Student: What is the target, and where does the binder sit on it?

Tutor: It is a cytidine deaminase from Alteromonadales. The site spans a helix near its N-terminus and the neighboring strands and loops. Every structure and outcome here is a computational prediction, and none comes from an assay.

Student: The target sequence is: MTLNLTAEHKMLLALATKAQKNAHAPYSNFHVGAAILDENAQHHACCNVENAAYPLGQCAEAGAISAMIAAGSKQIKQILIVSPNNNFCPPCGGCRQKIAEFANAETEVHMATKSGDIKTVKFTELLPLAFGFDKKD

The starting design, an 81-residue helical minibinder, is: SRLLMRELEKVKNRYAVELAKFSSADEVAEIAELSMRFDQAIDRVADRDGVSSPEQKRQVKYIRRRMSDLIKAKVEEASNQ

Computed backbone of the complex, before any changes:
Amino acid sequence: MTLNLTAEHKMLLALATKAQKNAHAPYSNFHVGAAILDENAQHHACCNVENAAYPLGQCAEAGAISAMIAAGSKQIKQILIVSPNNNFCPPCGGCRQKIAEFANAETEVHMATKSGDIKTVKFTELLPLAFGFDKKD
Amino acid sequence: SRLLMRELEKVKNRYAVELAKFSSADEVAEIAELSMRFDQAIDRVADRDGVSSPEQKRQVKYIRRRMSDLIKAKVEEASNQ
């Protein structure tokens, strides 16, 4: 019997965990990694980068989004966020809005613990009435 | 174009050879990094050849999908060993 996380969960977790090791978090000691699967099946990863002026810090999610956009992609299919501890760490409110800009109804958010446990929700469960201008049909 | 597809296939085949060298669940991060390097190599071919038409974009998407399937299969294979 094999224990089956999907190959995609495993890849996202591995990339996010590797990026997490490089987090610059001297003020909180809270190291977060994030990895994105985009609409072109490409992967992007980043970690949080704190600043002595705390409001200027950048979350791991924002960094991964920047990498995705720089690669020419526009949509998040999946994003995994790895916590430095055994508690699931949902994105903060600001990071939810940053994800919302590139999310759709199918976008999945994976929250991983240090030990590798994963909880998955649809993005709309995290920010059901996100601010935006595109209402579409 | 047939020339673009040939160049894309060369890149895919080169990375498939590298992918075949992995065999262990401990190597999933390396496999994922190979996937990222593959995507960068494809981007360089697309930029060099000036990919702009819908047909060219479909060729690029097709090659990425083929490699993604190989990578996922390798991750599953390595994880089940």
């Amino acid at each position: 019997m094999t224990l089956n996380l999907t190959a995609e969960h495993k890849m996202l977790l591995a990339l996010a965990t590797k990026a997490q090791k490089n987090a610059h978090a001297p003020y909180s000691n809270f190291h977060v990694g994030a990895a994105i699967l985009d609409e072109n099946a490409q992967h992007h990863a980043c970690c949080n980068v704190e600043n002595a002026a705390y409001p200027l810090g950048q979350c791991a999610e924002a960094g991964a989004i920047s990498a995705m956009i720089a690669a020419g992609s526009k949509q998040i299919k999946q994003i995994l966020i790895v916590s430095p501890n055994n508690n699931f760490c949902p994105p903060c409110g600001g990071c939810r809005q940053k994800i919302a800009e590139f999310a759709n109804a199918e976008t999945e958010v994976h929250m991983a613990t240090k030990s590798g446990d994963i909880k998955t929700v649809k993005f709309t469960e995290l920010l059901p009435l996100a601010f935006g201008f595109d209402k579409k049909d | 174009s047939r020339l673009l597809m040939r160049e894309l296939e060369k890149v895919k085949n080169r990375y498939a050879v590298e992918l075949a060298k992995f065999s262990s669940a401990d190597e999933v991060a390396e496999i994922a990094e190979l996937s990222m390097r593959f995507d960068q190599a494809i981007d360089r071919v697309a930029d060099r050849d000036g990919v702009s038409s819908p047909e060219q974009k479909r060729q690029v998407k097709y090659i990425r999908r083929r490699m993604s399937d190989l990578i996922k299969a390798k991750v599953e294979e390595a994880s089940n060993q």

We compare each mutant with the reference, the best design so far. In the binder's second helix, Val28 rests against target Lys10. What does V28E do?

Tutor: Computed binding goes down sharply, and the binder has no reliable placement. Glutamate might seem to suit a lysine, but this spot probably needs a compact nonpolar group against the lysine's carbon chain.

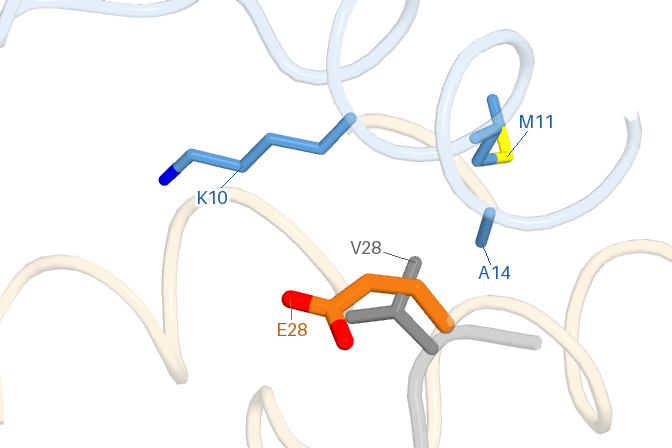
V28E is shown with target Lys10, Met11 and Ala14, the old side chain in gray, the new in orange and the target's residues in blue. Only one of the repeated predictions is pictured each time, with dashes for its possible hydrogen bonds; only those that persist from model to model count as bonds in the text.

Student: Binder Asp39 touches target Gln42, and Ser79, in the third helix, hydrogen-bonds to target Lys10. What about D39E with S79Y?

Tutor: That mutant ranks lower. Its position on the target is uncertain, and either of the larger side chains could be responsible.

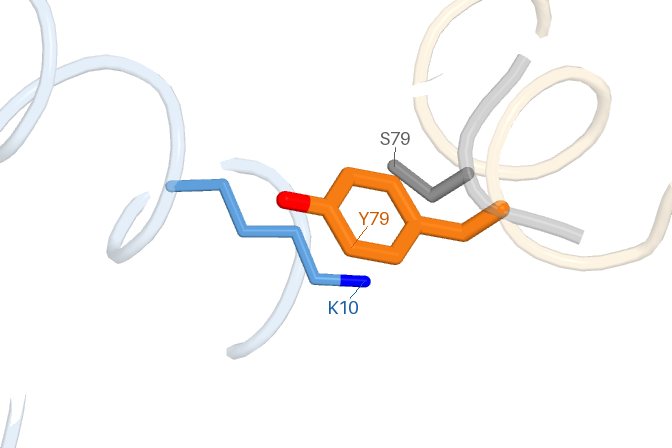
S79Y is shown beside target Lys10.

Student: Tyr15, in the binder's first helix, makes no consistent target contact. How does Y15F fare?

Tutor: It is strongly disfavored by the calculation, with no dependable binding arrangement. Interface contacts don't explain this; perhaps the hydroxyl supports the binder's own fold.

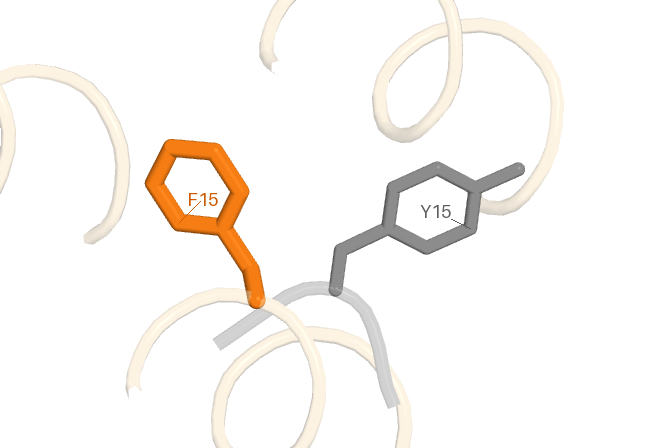
Y15F is shown with no target residue near enough to draw.

Student: Back to binder Val28, against target Lys10. What happens with V28L?

Tutor: It is a poorer predicted binder, and its docking is unclear. Leucine is also nonpolar, so size or shape probably matters here.

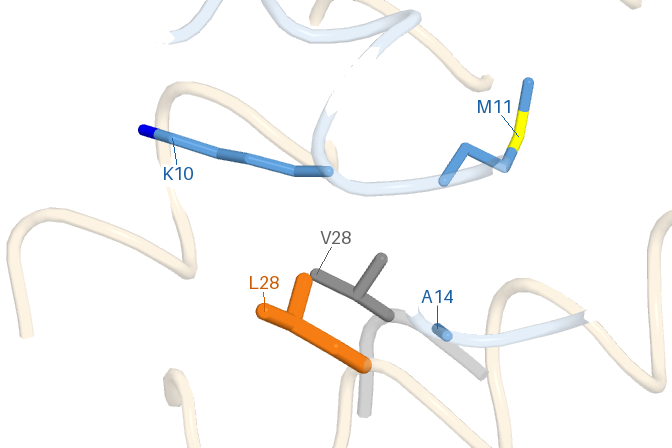
V28L is shown with target Lys10, Met11 and Ala14.

Student: On the second helix, Glu33 forms a salt bridge with target Lys18, and Met36 lies against target Leu15. What about E33R with M36H?

Tutor: The pair is far inferior by the score, so the starting design remains the reference. No trustworthy complex emerges. Arginine could repel Lys18, and histidine may suit Leu15 less than methionine does, but their effects cannot be separated.

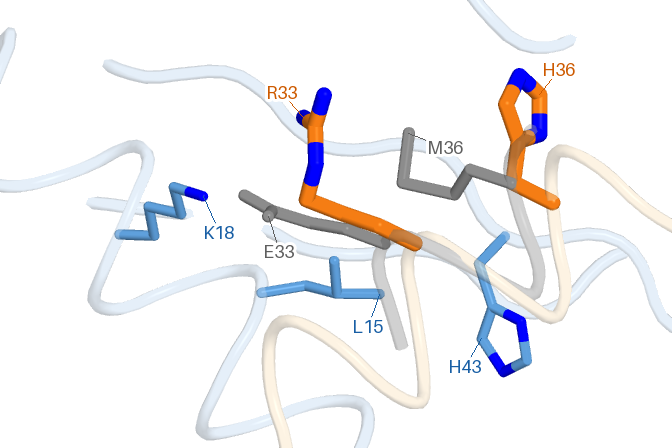
E33R and M36H are shown with target Leu15, Lys18 and His43.

Student: Next is D39N with R65Y. Binder Asp39 touches target Gln42, while Arg65, on the third helix, has no regular partner on the target.

Tutor: Computed binding goes up greatly, and this mutant becomes the reference. Asn39 still touches Gln42. Tyr65 lies against target Glu39, Asn40 and Ala41, and hydrogen-bonds to the Glu39 backbone, while binder Ser79 loses its packing against Lys10. A ring that covers the loop and also offers a hydroxyl plausibly adds an anchor, though neither change is tested alone.

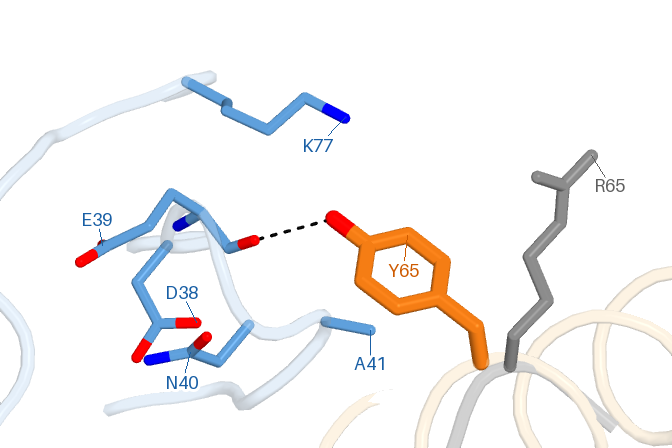
R65Y is shown with target Asp38, Glu39, Asn40, Ala41 and Lys77.

Student: One turn along the binder helix, Ser68 only grazes target Ala41. What does S68H do?

Tutor: It ranks higher and is carried forward. His68 hydrogen-bonds to target Glu8 and meets Leu37 and Ala41 on the strands. The ring seems to fill space that serine cannot reach while giving Glu8 a polar partner.

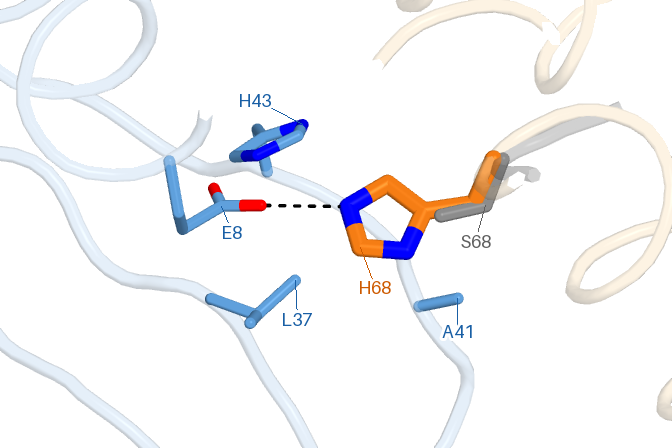
S68H is shown with target Glu8, Leu37, Ala41 and His43.

Student: Ala29, on the second helix, makes slight contact with target Ala14. How about A29L?

Tutor: The calculation favors it, so the reference now carries A29L alongside D39N, R65Y and S68H. Leu29 reaches target Ala14, Leu15 and Lys18, and binder Ala32 picks up contact with Met11. Leucine likely covers a nonpolar patch that includes the lysine's carbon chain.

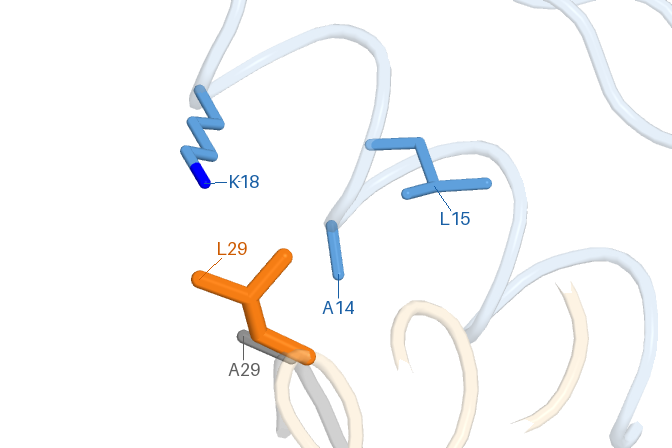
A29L is shown with target Ala14, Leu15 and Lys18.

Student: In this reference, binder Val28 touches target Lys10 and Met11. What does V28L do here?

Tutor: It ranks far lower, and valine stays. Leu28 keeps Lys10 but loses Met11. Binder Leu29 also parts from Leu15, and Ala32 from Met11. The longer side chain may wedge the helices apart, which would fit its earlier result.

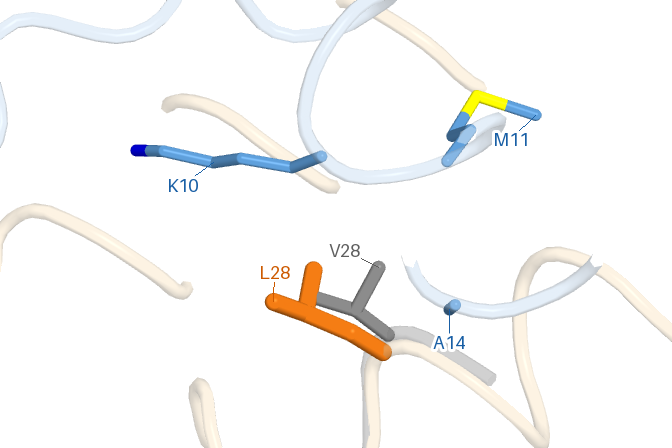
V28L is shown near target Lys10, Met11 and Ala14.

Student: Ser35, in the second helix, just brushes target His43. And S35L?

Tutor: Computed binding is essentially unchanged, so the reference stands. Leu35 only skims target Ala41 and His43, apparently too lightly to bury much surface.

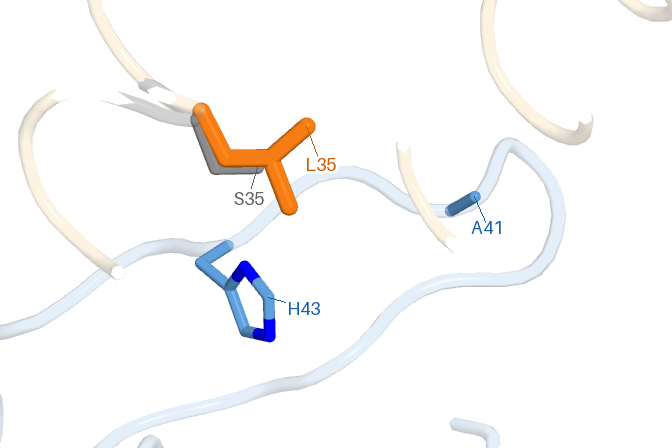
S35L is shown with target Ala41 and His43.

Student: Farther along that helix, Asp49 has no lasting contact with the target. What about D49L?

Tutor: It ranks about level and is not kept. Leucine doesn't engage the target either, which probably explains the indifference.

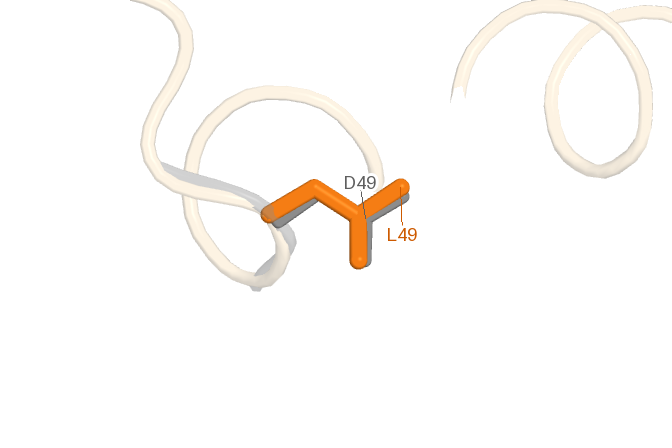
D49L is shown with no target residue within drawing range.

Student: Binder Leu29 covers target Ala14, Leu15 and Lys18. What follows from L29K?

Tutor: Computed binding goes down. That packing disappears, and Lys29 sits near target Lys21, although binder Glu33 gains packing against Lys18. Lost nonpolar contact and repulsion between positive charges are both likely costs.

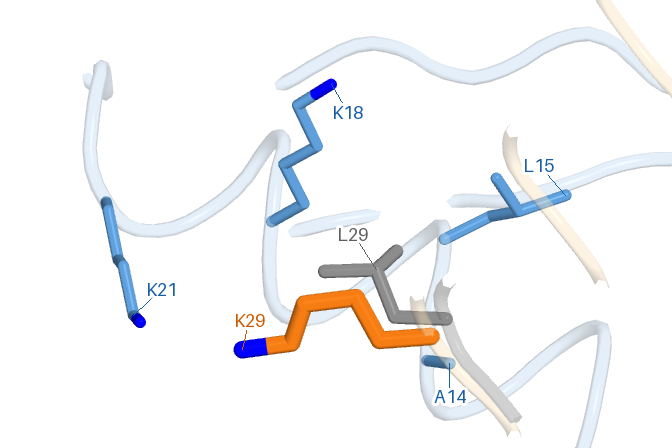
L29K is shown with target Ala14, Leu15, Lys18 and Lys21.

Student: Suppose S35L and D49L come together, replacing the serine that brushes target His43 and the aspartate outside the interface?

Tutor: The mutant roughly ties with the reference, which stays. Leu35 remains at the fringe of Ala41 and His43, and Leu49 finds no steady partner, so there is no sign of cooperation.

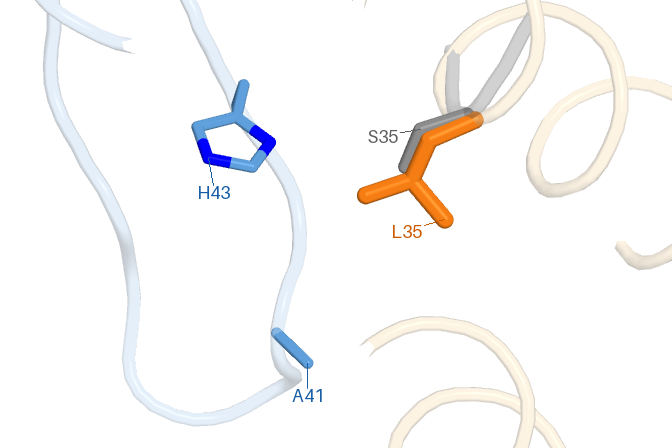
S35L is shown beside target Ala41 and His43.

Student: Now L29F with K61I. Binder Leu29 lies on target Ala14, Leu15 and Lys18, and Lys61, on the third helix, grazes target Glu39 and Asn40.

Tutor: This mutant is inferior by the score, and neither change is kept. Phe29 retains leucine's partners and Ile61 settles against Asn40, but the salt bridge from binder Glu33 to Lys18 is lost. The bulky ring may disturb that pairing, though K61I could also contribute to the decline.

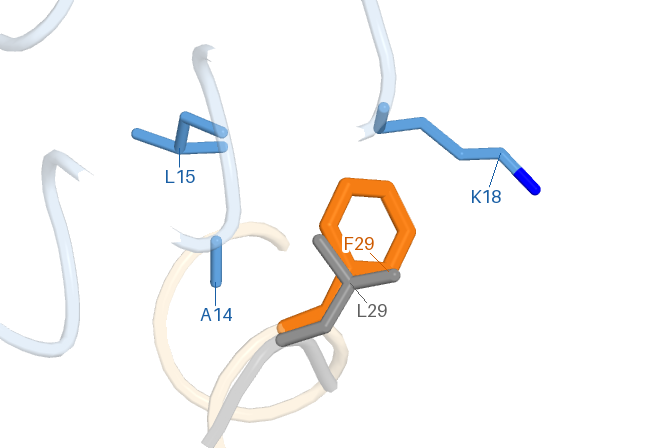
L29F is shown with target Ala14, Leu15 and Lys18.

Student: Ile71, on the third helix, contacts target Met11, while binder Asp49 is off the interface. What about D49L with I71A?

Tutor: The calculation has no clear preference, so the reference holds. Ala71 hardly reaches Met11, and binder Tyr65 gains a hydrogen bond to target Lys77. That might compensate, or the isoleucine may simply matter little.

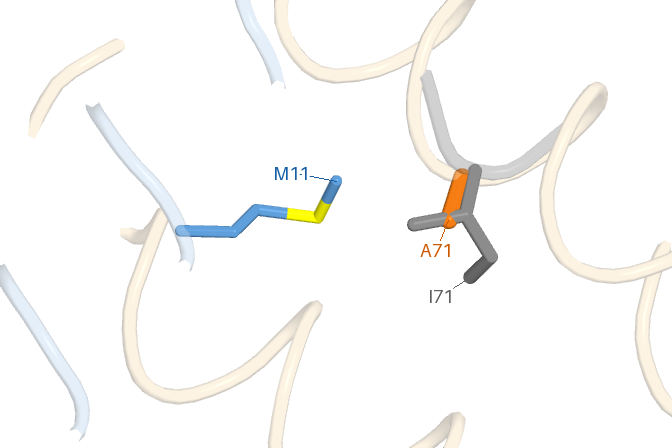
I71A is shown with target Met11.

Student: And I71A alone, shortening that same side chain against Met11?

Tutor: Again computed binding is about the same, and Ile71 stays. Contact with Met11 becomes marginal, while binder Glu33 gains packing against Lys18. Since the Lys77 bond doesn't appear here, the simpler inference is that Ile71's bulk is dispensable.

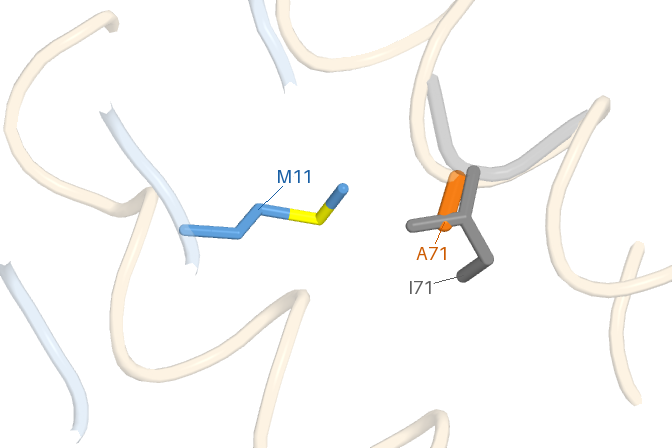
I71A is shown next to target Met11.

Student: Which design is best overall?

Tutor: The one with A29L, D39N, R65Y and S68H. It is a far better predicted binder than the start, and its interface is modelled with confidence. Its sequence is: SRLLMRELEKVKNRYAVELAKFSSADEVLEIAELSMRFNQAIDRVADRDGVSSPEQKRQVKYIRYRMHDLIKAKVEEASNQ

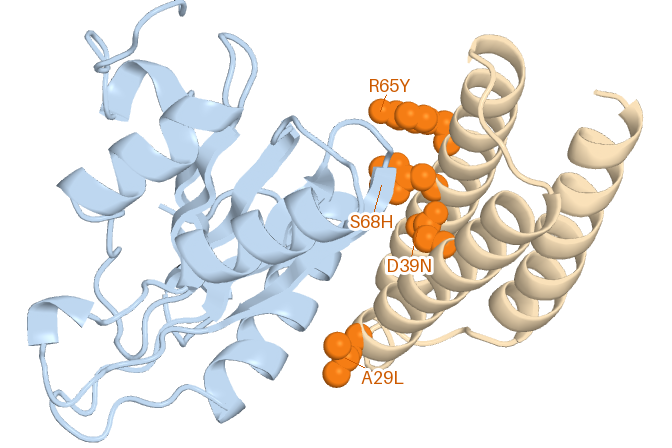
The whole final complex is shown with the target in pale blue, the binder in pale orange and the side chains that differ from the start as orange spheres.

Student: So what does this target want from a binder?

Tutor: Along the target helix, the predictions favor nonpolar side chains of fitting size: compact Val28 against Lys10 and Met11, and Leu29 over Ala14, Leu15 and Lys18. Binder Ala32, Met36 and Val75 extend that surface, and acidic Glu33 pairs with Lys18, though none of these is changed alone.

Toward the strands and loop, they favor rings that can also hydrogen-bond. Binder His68 links to target Glu8 while covering Leu37 and Ala41. Binder Tyr65, favored together with Asn39, links to the backbone of target Glu39. Leucine at binder position 35 or 49 adds no evident benefit, and position 71 tolerates alanine.

The predictions disfavor glutamate or leucine at binder position 28, lysine at 29, and removing the hydroxyl of Tyr15. They also disfavor E33R with M36H, D39E with S79Y, and L29F with K61I, each judged only as a pair.